Designing a Minibinder for a Bacteroidota Endonuclease

The target is an endonuclease from Bacteroidota, or possibly one domain of it: MFTVYALYSKEFDKIYVGQTSDLAQRMHYHNELSEEGWTKKYRPWIVVYTENVESRSEALKREKQLKSYRGRVFVREKVAALKEAGWSPPIGG

The starting binder is: MSEKELLERVERRKLVFLQAQFEYAEAVAKGKKVSKKEMKKKREAFRKASKALQEAEIRAQRELA

All structures and effects described here are a model's predictions, plausible but unverified by experiment.

Problem. The binder's Glu57, in its second helix, hydrogen-bonds to the target's Asn52. Could you tell me whether E57Q improves affinity?

Solution. No, predicted affinity is steady. Gln57 makes the same hydrogen bond, so this contact probably needs no negative charge. The starting binder remains the parent sequence, on which the next candidate is built.

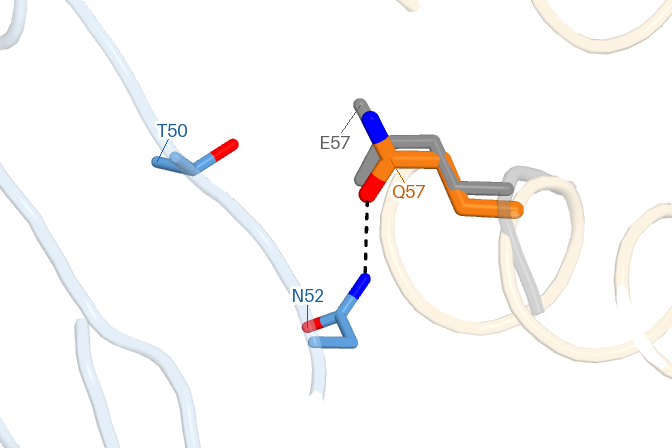
E57Q near the target's Thr50 and Asn52, with the old side chain gray, the new one orange and target residues blue. Each close-up shows one of several predicted models, with close polar atoms joined by dashes; the text follows the consensus of the predictions, so the two can differ.

Problem. Arg43, in the binder's second helix, lies against the target's His28 and Glu32, forming a salt bridge with the latter. Classify the effect of R43N on binding as increased, decreased or unchanged.

Solution. Sharply decreased, in the prediction. The short Asn43 hardly reaches either partner. Elsewhere, the binder's Leu15 meets the target's Pro90, but its Lys51 loses a salt bridge to the target's Asp22. The disturbance seems to spread beyond the substituted position, and Arg43 stays.

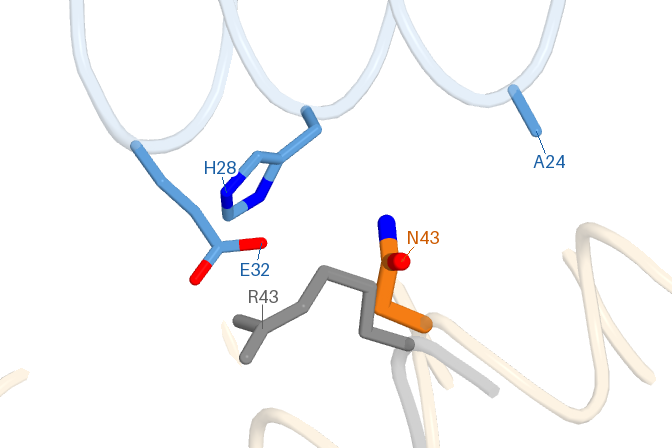
R43N beside the target's Ala24, His28 and Glu32.

Problem. Consider the same arginine, with its contacts to the target's His28 and Glu32. Good or bad for binding: R43K?

Solution. Very bad, as modelled. Yet Lys43 keeps both contacts, salt bridge included, and the binder's Phe17 gains the target's Leu23. The bridge from binder Lys51 to target Asp22 again disappears, which may contribute, but the local contacts do not explain so large a drop. The parent sequence stands.

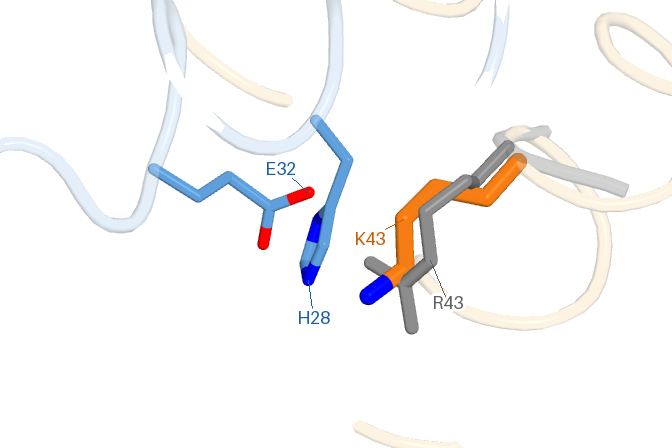
R43K beside the target's His28 and Glu32.

Problem. Near the end of the binder's second helix, Arg62 grazes the target's Met1 and Glu54. Does R62I improve affinity?

Solution. No, computed affinity holds level. Ile62 finds no lasting partner, while the binder's Leu15 and Gln19 pick up the target's Pro90 and Pro89, respectively. Position 62 appears to contribute little here, and the substitution is not kept.

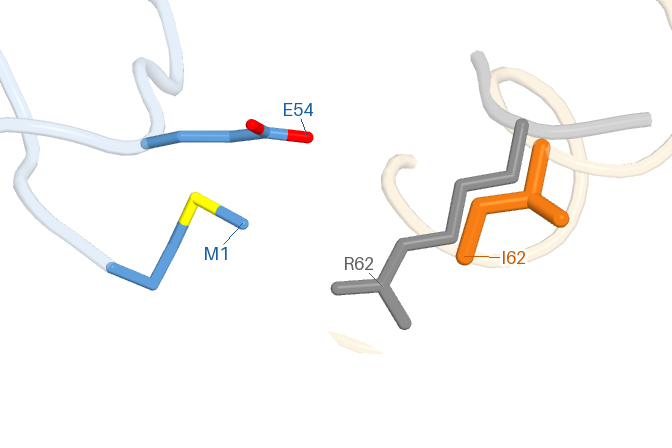
R62I near the target's Met1 and Glu54.

Problem. Gln21, in the binder's first helix, rests on the target's strand residues Ile46 and Val47 and hydrogen-bonds to the Val47 backbone. Does Q21N leave binding increased, decreased or unchanged?

Solution. Increased, according to the model. Asn21 gives up Ile46 but keeps the packing and hydrogen bond with Val47. The binder's Phe46 now reaches Val47 too, and its Gln19 meets the target's Pro89, although its Ile58 leaves the target's Asn52. The shorter amide may let the helices settle more snugly against the strand. This candidate becomes the parent sequence.

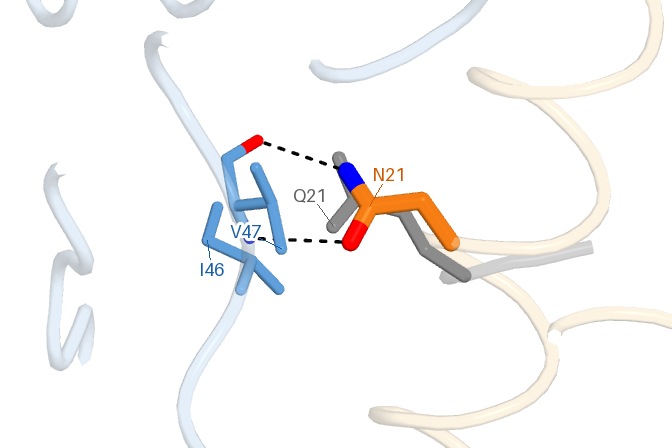
Q21N against the target's Ile46 and Val47.

Problem. Ser50, in the binder's second helix, only brushes the target's Leu23. Is S50T good or bad for binding?

Solution. Neither, by prediction. Thr50 packs against Leu23, presumably through its extra methyl group, while the binder's Phe46 loses the target's Ala24. The two changes may cancel, and Ser50 stays.

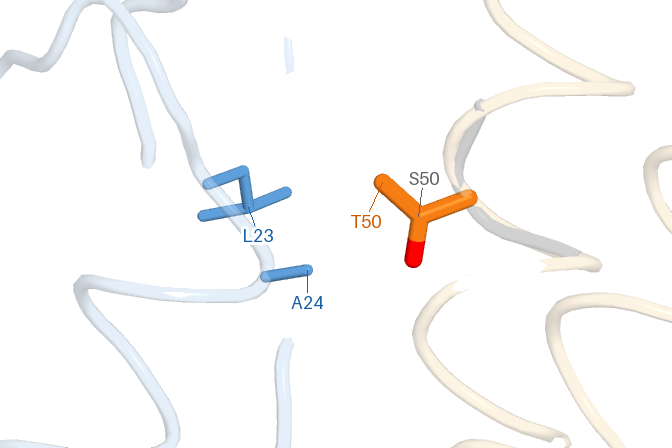
S50T beside the target's Leu23 and Ala24.

Problem. The binder's Phe46, in the second helix, covers the target's Ala24, Met27 and Val47. I'd be obliged if you could tell me whether F46Y improves affinity.

Solution. No, predicted affinity drops. Tyr46 holds Ala24 and Met27 but loses Val47. The added hydroxyl probably suits this nonpolar patch poorly, since burying it without a hydrogen-bond partner is costly. Phe46 is retained.

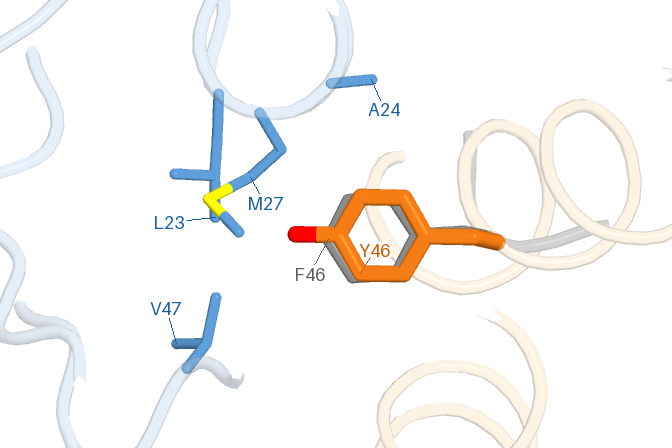
F46Y among the target's Leu23, Ala24, Met27 and Val47.

Problem. Leu18, in the binder's first helix, leans on the target's loop residue Pro89. Classify binding after L18R as increased, decreased or unchanged.

Solution. Unchanged in the model. Arg18 keeps Pro89 and hydrogen-bonds to the backbone of the target's Ala85, Gly86 and Ser88, but the binder's Phe22 loses the target's Ile46 and Pro89. Exposed hydrogen bonds compete with water and may only just repay the lost packing. Leu18 stays.

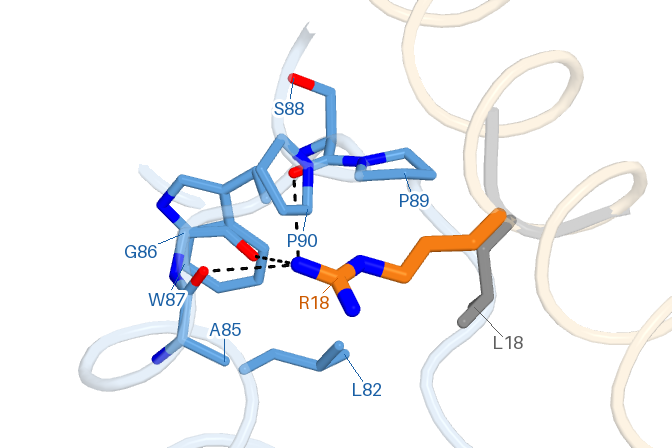
L18R beside the target's Leu82 and the stretch from Ala85 to Pro90.

Problem. One helical turn earlier, the binder's Leu15 also touches the target's Pro89. Good or bad for binding: L15W?

Solution. Neither good nor bad, as computed. Trp15 keeps Pro89 and adds a hydrogen bond to the backbone of the target's Pro90. This loop may be too exposed to reward the addition, and the parent sequence is unchanged.

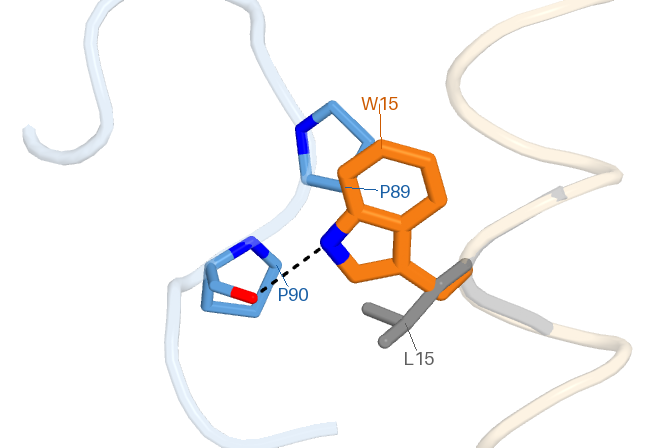
L15W beside the target's Pro89 and Pro90.

Problem. The binder's Arg43 still contacts the target's His28 and pairs with its Glu32. Would R43L improve affinity?

Solution. No, expected affinity is steady. Leu43 keeps only His28, and the binder's Phe46 gains the target's Leu23. The salt bridge thus looks dispensable, perhaps because nonpolar packing compensates. Lysine kept that bridge and fared far worse, though in the earlier parent sequence, so charge alone cannot explain this position. Arg43 stays.

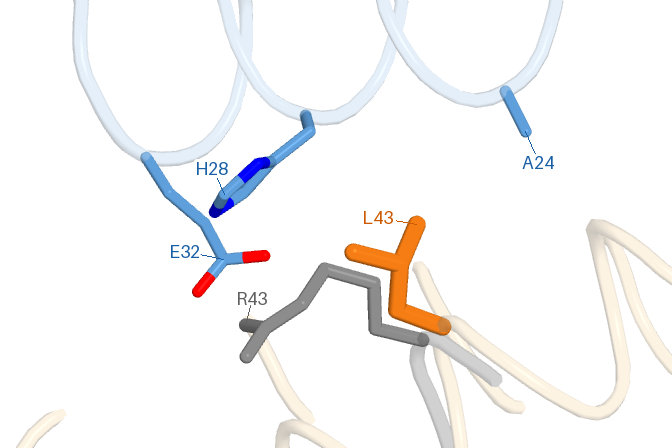
R43L beside the target's Ala24, His28 and Glu32.

Problem. Val28, in the binder's first helix, sits against the target's Asn31 and Pro44. Is binding increased, decreased or unchanged by V28E?

Solution. Greatly decreased, the model predicts. Glu28 keeps Asn31 but leaves Pro44 and lands beside the target's Glu32, where like charges probably repel. The binder shifts, and its Tyr24, Met39 and Phe46 lose the target's Asn31, Glu32 and Val47, respectively. Val28 is retained.

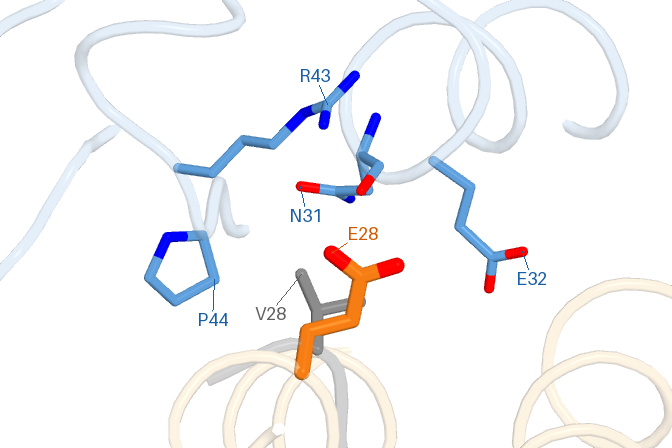
V28E among the target's Asn31, Glu32, Arg43 and Pro44.

Problem. The binder's Leu15 and Gln19 touch the target's Pro89, its Arg43 meets the target's His28 and Glu32, and its Phe46 covers the target's Ala24, Met27 and Val47. Good or bad for binding: L15K, Q19H, R43Q and F46K together?

Solution. Very bad, by prediction, and the model cannot place this candidate reliably. A lysine on the nonpolar patch is a plausible cause, but no single substitution can be blamed. None is kept.

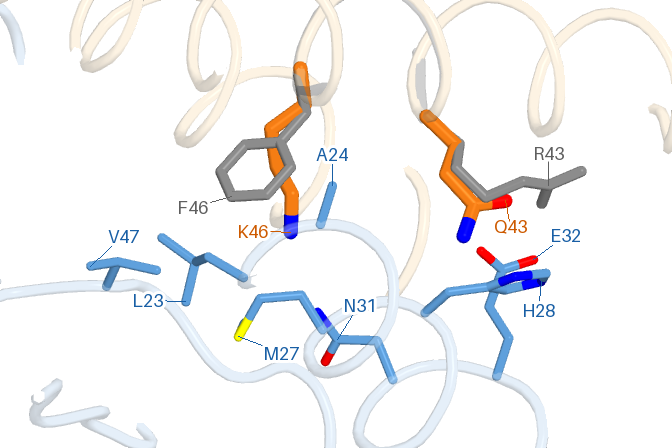
F46K and R43Q laid onto the parent sequence's pose, near the target's Ala24, Met27, His28, Glu32 and Val47.

Problem. Lys41, in the binder's second helix, has no consistent contact with the target. Can you tell me whether K41R improves affinity?

Solution. No, modelled affinity is steady. Arg41 also stays clear of the target, so exchanging one positive side chain for another probably matters little. Lys41 remains.

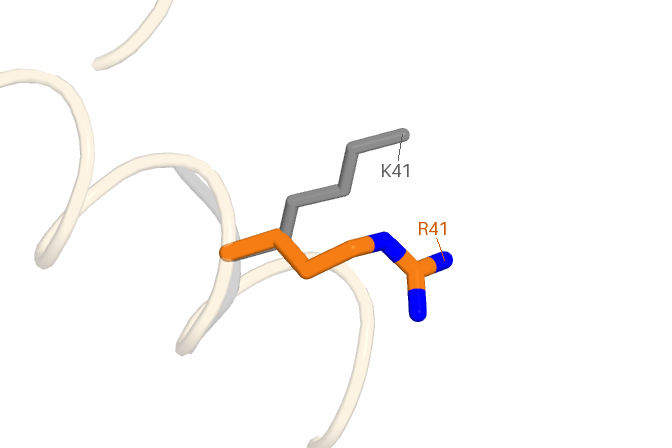
K41R, with no target residue near enough to draw.

Problem. The binder's Tyr24, in the first helix, lies on the target's Met27, Asn31 and Glu32 and hydrogen-bonds to Glu32. Binder residues Gln19, Arg43 and Phe46 have the partners given above. Classify the joint effect of Q19M, Y24N, R43D and F46W on binding as increased, decreased or unchanged.

Solution. Steeply decreased in the prediction, with no dependable binding arrangement. In the binder, Asp43 could repel the target's Glu32, Asn24 lacks tyrosine's broad ring, and Trp46 may be too bulky. These possibilities cannot be separated, and the parent sequence stands.

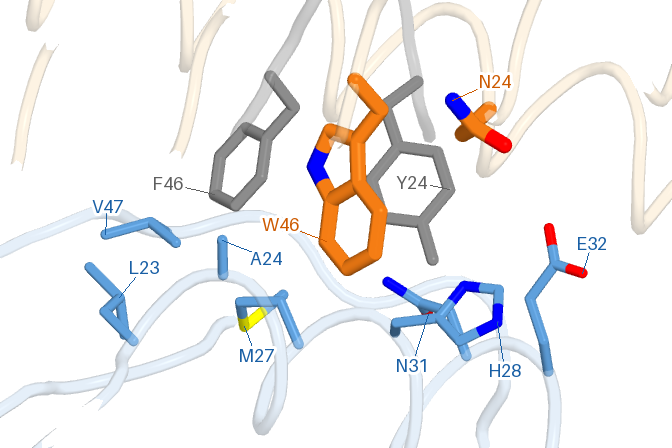
F46W and Y24N near the target's Ala24, Met27, Asn31, Glu32 and Val47.

Problem. In the binder, Tyr24 hydrogen-bonds to the target's Glu32, Gln54 to its Thr3 and Asn52, and Glu57 to its Asn52, while Ile58 touches its Met1. Is combining Y24L, Q54Y, E57M and I58L good or bad for binding?

Solution. Very bad, as computed, and the binder's placement becomes uncertain. Disrupting hydrogen bonds in both helices at once may be responsible, though the individual effects are unknown. The candidate is set aside.

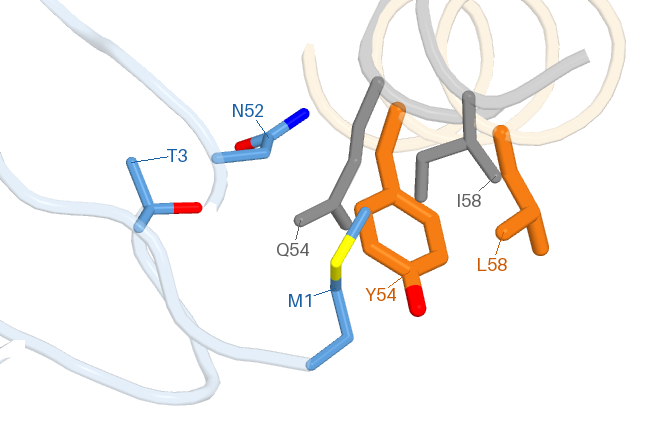
Q54Y and I58L near the target's Met1, Thr3 and Asn52.

Problem. The binder's Gln19 touches the target's Pro89, and its Ala25 skims the target's Pro44, Trp45 and Ile46. Its Leu53 has no regular partner, and its Ile58 rests on the target's Met1. Do Q19K, A25G, L53F and I58V together improve affinity?

Solution. Yes, predicted affinity improves. Lys19 keeps Pro89, Gly25 skims Pro44 and Ile46, Phe53 grazes the target's Thr50, and Val58 contacts both Met1 and the target's Asn52. Smaller side chains at 25 and 58 might allow a closer fit, but the contacts change little and no one substitution can take the credit. All four enter the parent sequence.

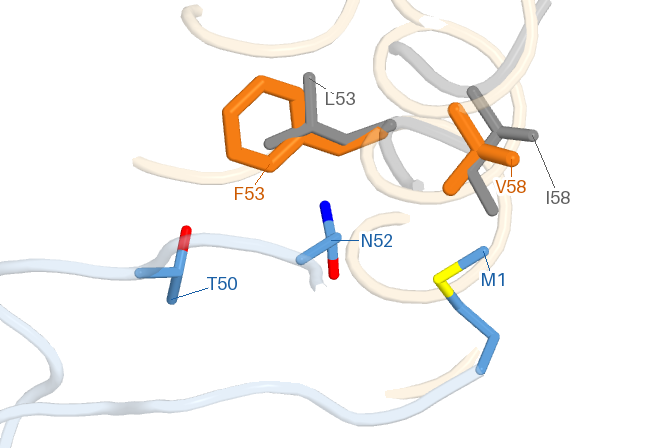
I58V and L53F near the target's Met1, Thr50 and Asn52.

Problem. The binder's Phe17 packs against the target's Leu23 and Val47, Val28 against its Asn31 and Pro44, Met39 against its Glu32, and Val58 against its Met1 and Asn52. Do F17K, V28F, M39F and V58A together leave binding increased, decreased or unchanged?

Solution. Much decreased, the model indicates, and no trustworthy complex emerges. Lys17 would bring charge to a nonpolar site, and the two new rings might crowd the interface, but the cause is unresolved. The parent sequence is kept.

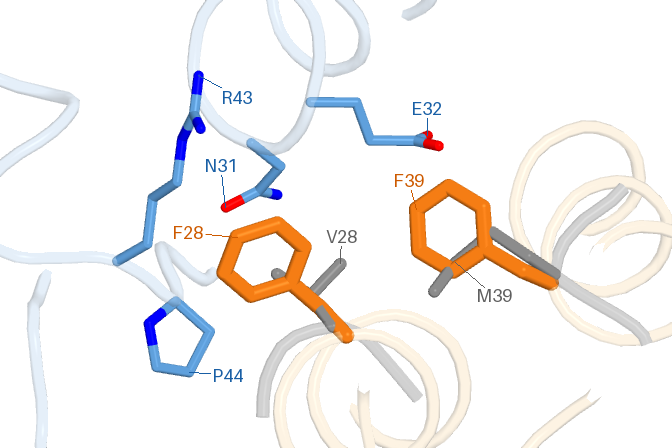
V28F and M39F laid onto the parent sequence's pose, near the target's Asn31, Glu32, Arg43 and Pro44.

The best design overall carries Q19K, Q21N, A25G, L53F and I58V, has a confidently modelled interface, and is predicted to bind far better than the starting binder: MSEKELLERVERRKLVFLKANFEYGEAVAKGKKVSKKEMKKKREAFRKASKAFQEAEVRAQRELA

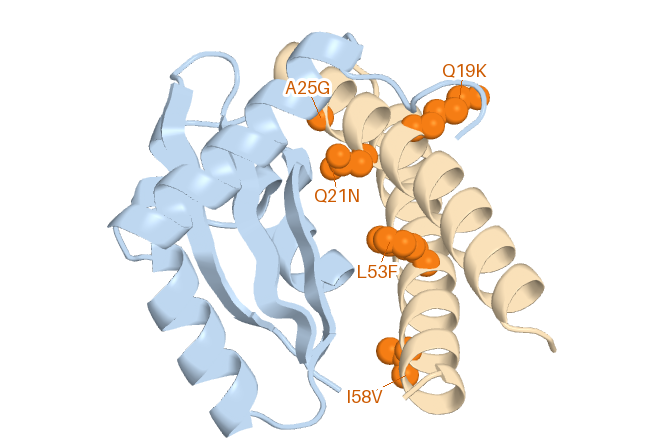
The final complex, with the target pale blue, the binder pale orange and side chains that differ from the start as orange spheres.

What, then, does this target want? The predictions favor a nonpolar center, with the binder's Phe17 and Phe46 covering the target's Leu23, Ala24, Met27 and Val47, and its Phe22 against the target's Ile46, Leu82 and Trp87 to Pro89. Beside these, they favor a short amide, Asn21, bonded to the Val47 backbone. This is the only substitution predicted to help on its own.

Around the target's Asn31 and Glu32, the favored binder has a hydrogen-bonding aromatic at 24, a small nonpolar residue at 28, methionine at 39, and arginine or leucine at 43. Farther along, its Lys51 pairs with the target's Asp22, and polar side chains at 54, 57 and 61 hydrogen-bond to the target's Asn52, with Val58 packed alongside. These polar contacts are not tested by removing them singly. Binder positions 15, 18, 41, 50 and 62 tolerate the single substitutions tried, without predicted gain.

The predictions argue against a negative charge at binder position 28, a hydroxyl on the ring at 46, asparagine or lysine at 43, and replacing several central contacts at once.